Antibody Fv variants against the RelE/StbE replicon stabilization toxin

The target is the RelE/StbE replicon stabilization toxin.

Target sequence: MEITPLSDFQIAETQTFQKAKTKLDDKLYKKITNIAYPQLRINPFFGHNIKKLKGEFEGVYRYRFGNYRLFYTIEKEKIIVAILDIKHRQKAYD

Starting Fv, numbered sequentially along each chain: VH: QVQLVQSGAEVKKPGASVKVSCKASGYTFTYHDMNWVRQAPRQGLEWMGIIDPYSGVYRYAQKFKDRVTMTRDTSTSTVYMELSSLRSEDTAVYYCARADNIDGWIKLDYWGQGTLVTVSS VL: DIVMTQTPLSLSVTPGQPASISCRSSESLLDYDGEISLYWYLHKPGQPPQLLIYLASNRASGVPDRFSGSGSGTDFTLKISRVEAEDVGVYYCMQAYQVSLTFGGGTKVEIK

This is the structural model for those sequences.
Amino acid sequence: MEITPLSDFQIAETQTFQKAKTKLDDKLYKKITNIAYPQLRINPFFGHNIKKLKGEFEGVYRYRFGNYRLFYTIEKEKIIVAILDIKHRQKAYD
Amino acid sequence: QVQLVQSGAEVKKPGASVKVSCKASGYTFTYHDMNWVRQAPRQGLEWMGIIDPYSGVYRYAQKFKDRVTMTRDTSTSTVYMELSSLRSEDTAVYYCARADNIDGWIKLDYWGQGTLVTVSS
Amino acid sequence: DIVMTQTPLSLSVTPGQPASISCRSSESLLDYDGEISLYWYLHKPGQPPQLLIYLASNRASGVPDRFSGSGSGTDFTLKISRVEAEDVGVYYCMQAYQVSLTFGGGTKVEIK
Repeated sequence: MEITPLSDFQIAETQTFQKAKTKLDDKLYKKITNIAYPQLRINPFFGHNIKKLKGEFEGVYRYRFGNYRLFYTIEKEKIIVAILDIKHRQKAYD
Repeated sequence: QVQLVQSGAEVKKPGASVKVSCKASGYTFTYHDMNWVRQAPRQGLEWMGIIDPYSGVYRYAQKFKDRVTMTRDTSTSTVYMELSSLRSEDTAVYYCARADNIDGWIKLDYWGQGTLVTVSS
Repeated sequence: DIVMTQTPLSLSVTPGQPASISCRSSESLLDYDGEISLYWYLHKPGQPPQLLIYLASNRASGVPDRFSGSGSGTDFTLKISRVEAEDVGVYYCMQAYQVSLTFGGGTKVEIK
């Protein structure tokens, strides 16, 4: 039987995201940390703005945030949300 | 075409358990979350929980979390809901309902035919 | 959990007349992107529930245009412009802003 954890997840920003982050303005990054991250710490699995990717990207999740899409994976056993990348919605799925 | 076919009606005594199945066809089983919703006689609809058939991750309504277990079998495209320690107030029709979360919305677009579970002494 | 309150509890309608059903949520269902996680279902006797309206105002596939949804924030309305015999059943609103999904208590629509 699989059980969804109820404890807060830790956010870990990957090297790929750190590169993408350098291209964001400070206002956008503050919104990500103040709005998206708190929600992901509580429940990264289910939400009205969370989509599970399919096919070659199985295991990757997408958080919809304005005109941007934040991509992440979940390490259940370590209670970690690994932030992979952020893309503008026009380029998010190429 | 999408179909959700549930197991047949059950009669149980208080304290027993029941396991209801919901077999999915007409779509890629692992692409859509599955919900369980029940309706007791003369009552409204009540959400019980959701399971992601790809990962097996689930979330239960607080009311049922200690008594409900949701599982799936990807080889048969079937989800299961087991409710333990049955009481008379658990008499209800139990539905599985598929979430269409293609754009990240949780709308219940297809429903099973329902399974009547009767709990009587 | 978000509490959903429906009014009226029941409604008897002369065929061809309009009907209006109200749903109120204990918290706003409007997200940061401006989308409203509010849904309407019809539960006809002897059938499973069926989706009518998603995201407050969008008709599901195959739903006649006499059904319309509106509202924002915490107050929502389902309207049936001309009630027909096939519209009999219990109507439920549902929120999916949070997962714990919750339904309203239902509104029974009958023909006079």

All structures and changes in binding are computed predictions, and none has been checked by experiment.

The first variant carries heavy p.Ser55Met in CDR-H2, where the serine only grazes target Glu2 and Lys76. It is predicted to bind better than the starting design and becomes the incumbent. The methionine packs against target Phe45 and Lys76 and forms a backbone hydrogen bond with the latter. Nearby, heavy Asp52 gains a hydrogen bond to target Tyr61, and heavy Val57 and Tyr58 engage target Met1. The longer, nonpolar side chain probably covers surface that serine cannot reach, helping to seat the loop.

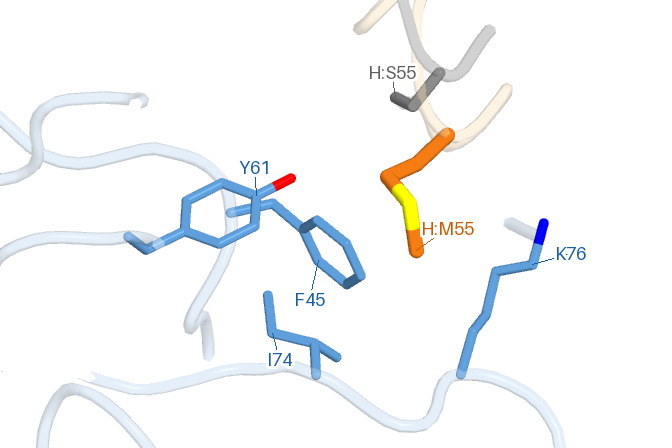
Heavy p.Ser55Met, with the old side chain in gray, the new one in orange, and target Phe45, Tyr61, Ile74 and Lys76 in blue. Only one of the repeated predictions is pictured each time, with dashes for its possible hydrogen bonds; some don't hold up in repeat predictions, and the text doesn't count them.

Heavy p.Tyr58Thr is next paired with light p.Ser37Leu. The tyrosine lies against target Met1 and Glu2 and makes main-chain hydrogen bonds with Met1 and Ile3, while the CDR-L1 serine scarcely reaches target His48. The pair is predicted to destabilize the complex and is dropped. Light Leu37 rests on His48, but heavy Thr58 keeps neither the packing nor the hydrogen bonds. A looser hold on the target's N-terminus is the likely cost, although neither mutation is tested alone.

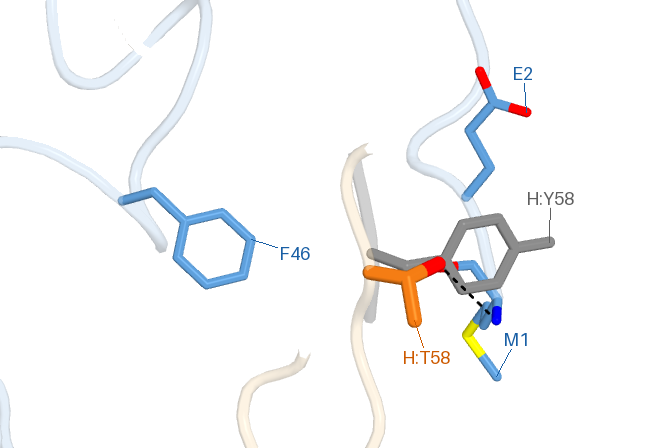
Heavy p.Tyr58Thr with target Met1, Glu2 and Phe46.

Another variant combines heavy p.Thr30Ser with light p.Asp31Ser. The threonine is marginally in contact with target Lys52 and Glu58, whereas the aspartate packs and hydrogen-bonds with target His48 and forms a salt bridge with target Arg64. Predicted binding is about unchanged, and the incumbent stays. Heavy Ser30 remains peripheral. Light Ser31 keeps only the packing, and light Asp33 loses its hydrogen bond to target Gly66. These polar contacts may contribute little net stability, perhaps because water competes for them.

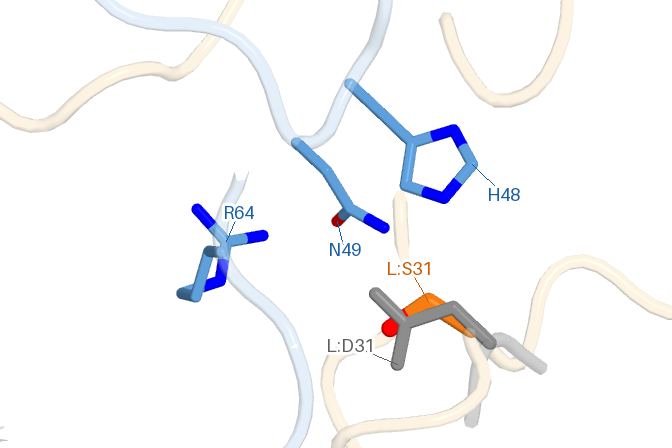
Light p.Asp31Ser with target His48, Asn49 and Arg64.

Heavy p.Tyr31Trp and heavy p.Ile106Thr alter CDR-H1 and CDR-H3 together. The tyrosine rests on target Lys54 and Glu58 and hydrogen-bonds to the backbone of target Gly55, and the isoleucine sits against target Gly47 and His48. This variant is predicted to bind worse and is set aside. The tryptophan covers the same patch without the hydrogen bond, and the threonine makes no lasting contact. Either the missing tyrosine hydroxyl or the smaller, more polar residue at heavy 106 could be responsible.

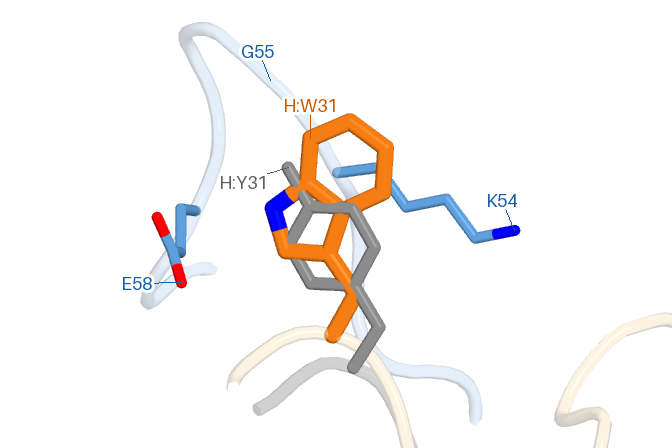
Heavy p.Tyr31Trp with target Lys54, Gly55 and Glu58.

The single mutation heavy p.Asp33Glu lengthens a CDR-H1 side chain that touches target Phe46 and forms a salt bridge with target Lys52. It is predicted to destabilize the complex, so aspartate is retained. Glutamate still meets Phe46, but the salt bridge disappears, as does the hydrogen bond from heavy Asp52 to target Tyr61. Since the charge is conserved, the site appears to depend on exact placement of the carboxylate.

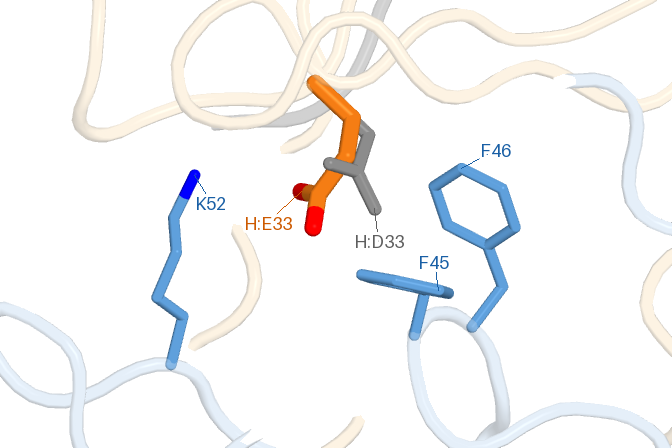
Heavy p.Asp33Glu with target Phe45, Phe46 and Lys52.

Heavy p.Tyr58Trp comes with light p.Ala96Val. The tyrosine runs alongside target Met1 to Ile3, and the CDR-L3 alanine only brushes target His48. The variant is predicted to bind about as well as the incumbent and is not adopted. Tryptophan preserves the packing and main-chain bonds, while valine stays at the margin of His48. Heavy Gly56 and Tyr60 gain contacts with target Met1 and Glu2, respectively, without evident benefit. In this setting, another large aromatic ring seems able to stand in for tyrosine.

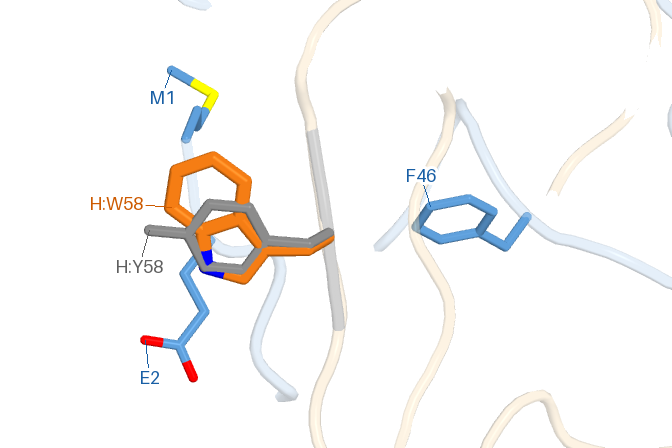
Heavy p.Tyr58Trp with target Met1, Glu2 and Phe46.

In CDR-H3, heavy p.Trp105Pro replaces a residue whose backbone hydrogen-bonds to that of target His48. The variant is predicted to bind worse, and tryptophan stays. Proline hardly contacts His48, and the bond is lost. Proline lacks an amide hydrogen and restricts the main chain, either of which could explain the result, as could removal of the large indole ring.

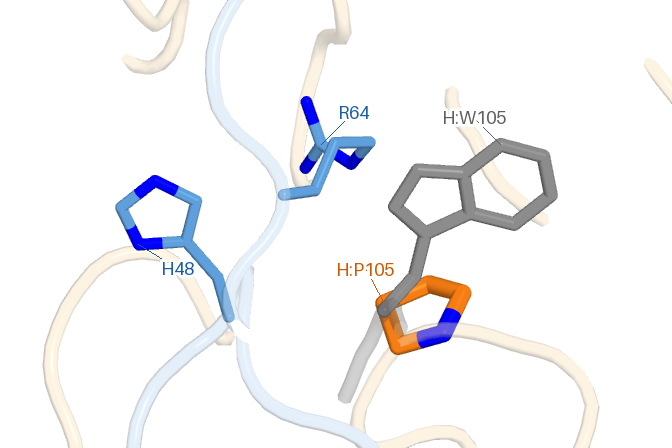
Heavy p.Trp105Pro with target His48 and Arg64.

Heavy p.Tyr58Trp then recurs alongside heavy p.Tyr54Ser. In the incumbent, heavy Tyr58 holds the target's N-terminus, and heavy Tyr54 lies over target Glu58 and Gly59. The combination is predicted to destabilize the complex and is discarded. Serine leaves that patch and only grazes target Lys52, while tryptophan now packs against target Glu2 alone, without the main-chain bonds. Because the same tryptophan is tolerated in the earlier pairing, loss of the heavy Tyr54 ring is the likelier cause, possibly through a shift of the whole loop.

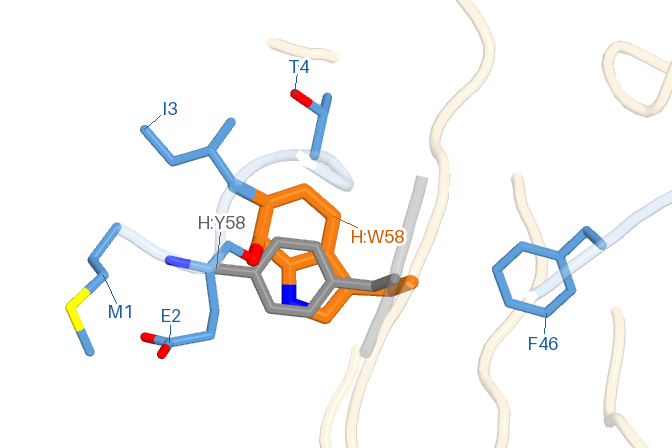
Heavy p.Tyr58Trp with target Met1, Glu2, Ile3, Thr4 and Phe46.

Heavy p.Tyr58His and light p.Ser37Asp replace the tyrosine beside target Met1 to Ile3 and the serine near target His48. This variant is predicted to bind far worse and is rejected. Its complex cannot be modelled reliably, so there are no contacts to explain the result. A smaller, more polar ring at heavy 58 and a poorly accommodated charge at light 37 are both possible causes.

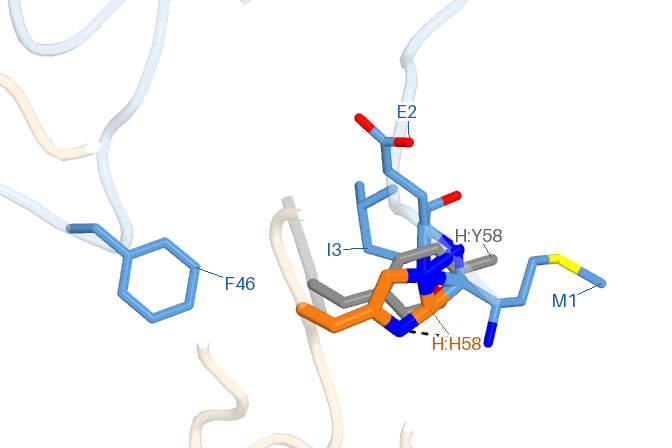
Heavy p.Tyr58His with target Met1, Glu2, Ile3 and Phe46.

The next variant carries heavy p.Gly56Phe and heavy p.Ile102Glu. The glycine makes slight contact with target Met1, and the CDR-H3 isoleucine has a backbone hydrogen bond with target Lys51. Together the mutations are predicted to stabilize the complex, and both enter the incumbent. Heavy Phe56 forms a main-chain hydrogen bond with Met1, and heavy Tyr60 meets target Glu2. However, heavy Glu102 only skims Lys51, and contacts with target Tyr61 and Gly59 are lost. Firmer pairing with the target's N-terminus may help, but these mixed changes do not clearly explain the gain or assign it to either mutation.

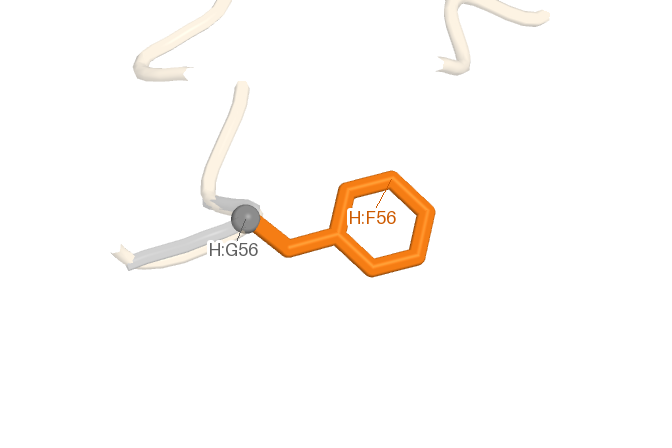
Heavy p.Gly56Phe, with no target residue near enough to be drawn.

Heavy p.Phe56Trp and heavy p.Tyr58Glu change two residues that bond to the backbone of target Met1, the tyrosine also engaging Glu2 and Ile3. The pair is predicted to destabilize the complex greatly and is not kept. Tryptophan makes a backbone hydrogen bond with target Lys76 instead, and glutamate retains only a faint contact with target Phe46. Heavy Val57, Arg59 and Tyr60 also lose packing. Replacing a ring with a negative charge near target Glu2 plausibly disrupts this edge, though the bulkier tryptophan may contribute.

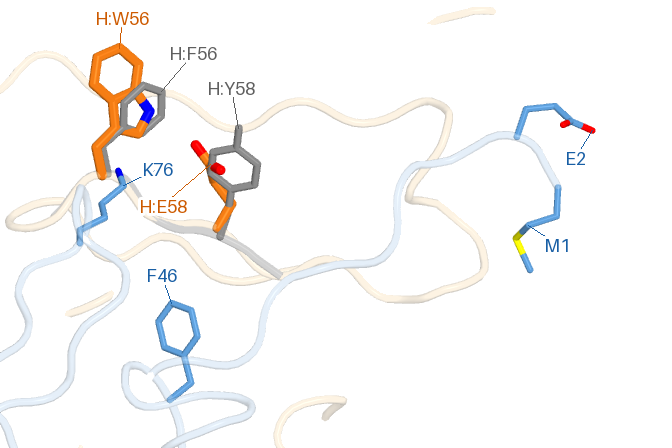
Heavy p.Tyr58Glu and p.Phe56Trp with target Met1, Glu2, Phe46 and Lys76.

Heavy p.Met55Ser, combined with heavy p.Tyr58Thr, restores the starting residue at the site facing target Phe45 and Lys76 and replaces the ring against target Met1 and Glu2. The variant is predicted to bind worse, leaving the incumbent in place. Both small residues make only glancing contacts, and heavy Phe56 loses its bond to Met1. The result agrees with the earlier variants at both positions and suggests that CDR-H2 needs substantial side chains here.

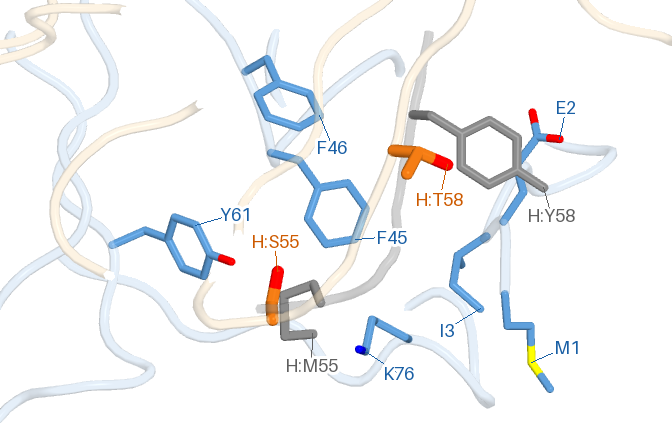
Heavy p.Tyr58Thr and p.Met55Ser with target Met1, Glu2, Ile3, Phe45, Phe46, Tyr61 and Lys76.

Heavy p.Ile106Leu is then paired with light p.Ser37Leu. In the current incumbent, the isoleucine has no persistent target contact, and the serine scarcely reaches target His48. The variant is predicted to bind far better and becomes the incumbent. Heavy Leu106 packs against target Gly47 and His48, and light Leu37 also meets His48. Elsewhere, heavy Thr30, Tyr31 and Asp52 gain contacts, while light Tyr32 and Tyr97 lose some packing. The leucines probably form a closer-fitting nonpolar surface around the histidine. Their separate shares are unknown, and light Leu37 does not offset heavy Thr58 in the earlier pairing.

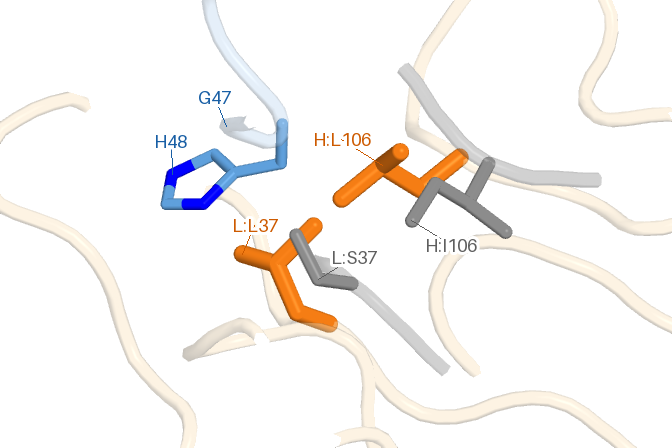
Heavy p.Ile106Leu and light p.Ser37Leu with target Gly47 and His48.

Heavy p.Ile51Trp and light p.Tyr97Leu replace an isoleucine at the fringe of target Phe46 and a CDR-L3 tyrosine with a backbone hydrogen bond to target His48. This variant is predicted to bind far worse and is dropped. No dependable arrangement of the complex emerges, so the cause is uncertain. Tryptophan might crowd CDR-H2, or leucine might alter how CDR-L3 meets the histidine.

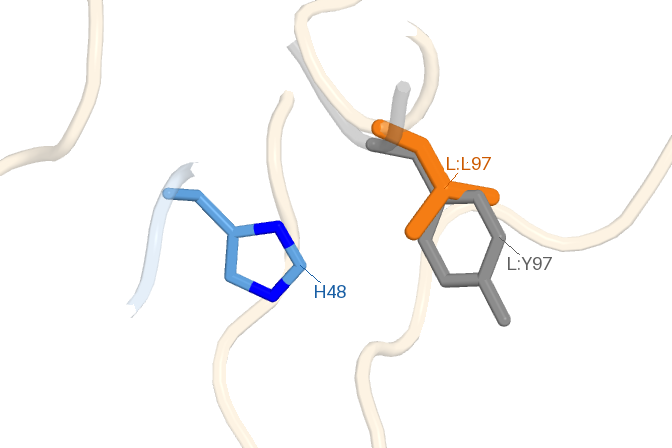
Light p.Tyr97Leu with target His48, the variant superimposed on the incumbent's pose.

Heavy p.Ile51Leu changes the same isoleucine near target Phe46 on its own. Predicted binding is essentially the same, and the incumbent is retained. Leucine is equally peripheral to Phe46, and a salt bridge between heavy Lys65 and target Glu2 is lost without apparent cost. The position seems to tolerate an aliphatic residue of similar size.

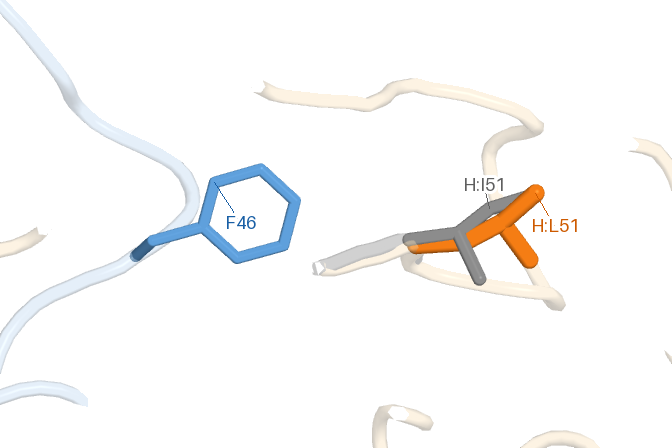
Heavy p.Ile51Leu with target Phe46.

The best design overall carries heavy p.Ser55Met, p.Gly56Phe, p.Ile102Glu and p.Ile106Leu together with light p.Ser37Leu. It is predicted to bind far better than the starting design, and its interface is modelled with confidence.

Final Fv: VH: QVQLVQSGAEVKKPGASVKVSCKASGYTFTYHDMNWVRQAPRQGLEWMGIIDPYMFVYRYAQKFKDRVTMTRDTSTSTVYMELSSLRSEDTAVYYCARADNEDGWLKLDYWGQGTLVTVSS VL: DIVMTQTPLSLSVTPGQPASISCRSSESLLDYDGEILLYWYLHKPGQPPQLLIYLASNRASGVPDRFSGSGSGTDFTLKISRVEAEDVGVYYCMQAYQVSLTFGGGTKVEIK

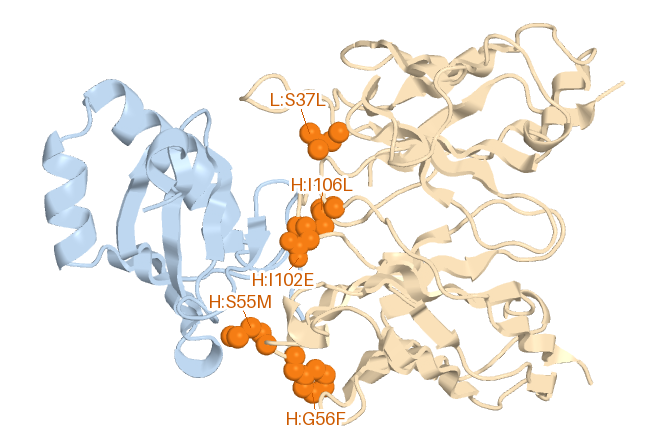
The final complex, with the target in pale blue, the binder in pale orange and the side chains that differ from the start as orange spheres.

Against this target, the predictions favor a CDR-H2 that pairs with the backbone of target Met1 to Ile3 and covers the neighboring surface. The clearest single preference is for methionine over serine at heavy 55, against target Phe45 and Lys76. Paired mutations further support tyrosine at heavy 54 and tyrosine, or possibly tryptophan, at heavy 58. Around target Gly47 and His48, the favored arrangement has leucines at heavy 106 and light 37, with heavy Trp105 and light Tyr97 retained. Target Lys52 is met by the short carboxylates of heavy Asp33 and Asp52. Heavy Phe56 and Glu102 are favored as a pair, with the glutamate forming a salt bridge to target Lys54 in the final model.

The predictions disfavor glutamate at heavy 33 and proline at heavy 105. With less certainty, because the mutations occur in pairs, they also argue against smaller polar or acidic residues at heavy 58, serine at heavy 54, threonine at heavy 106, tryptophan at heavy 31, 51 or 56, aspartate at light 37 and leucine at light 97.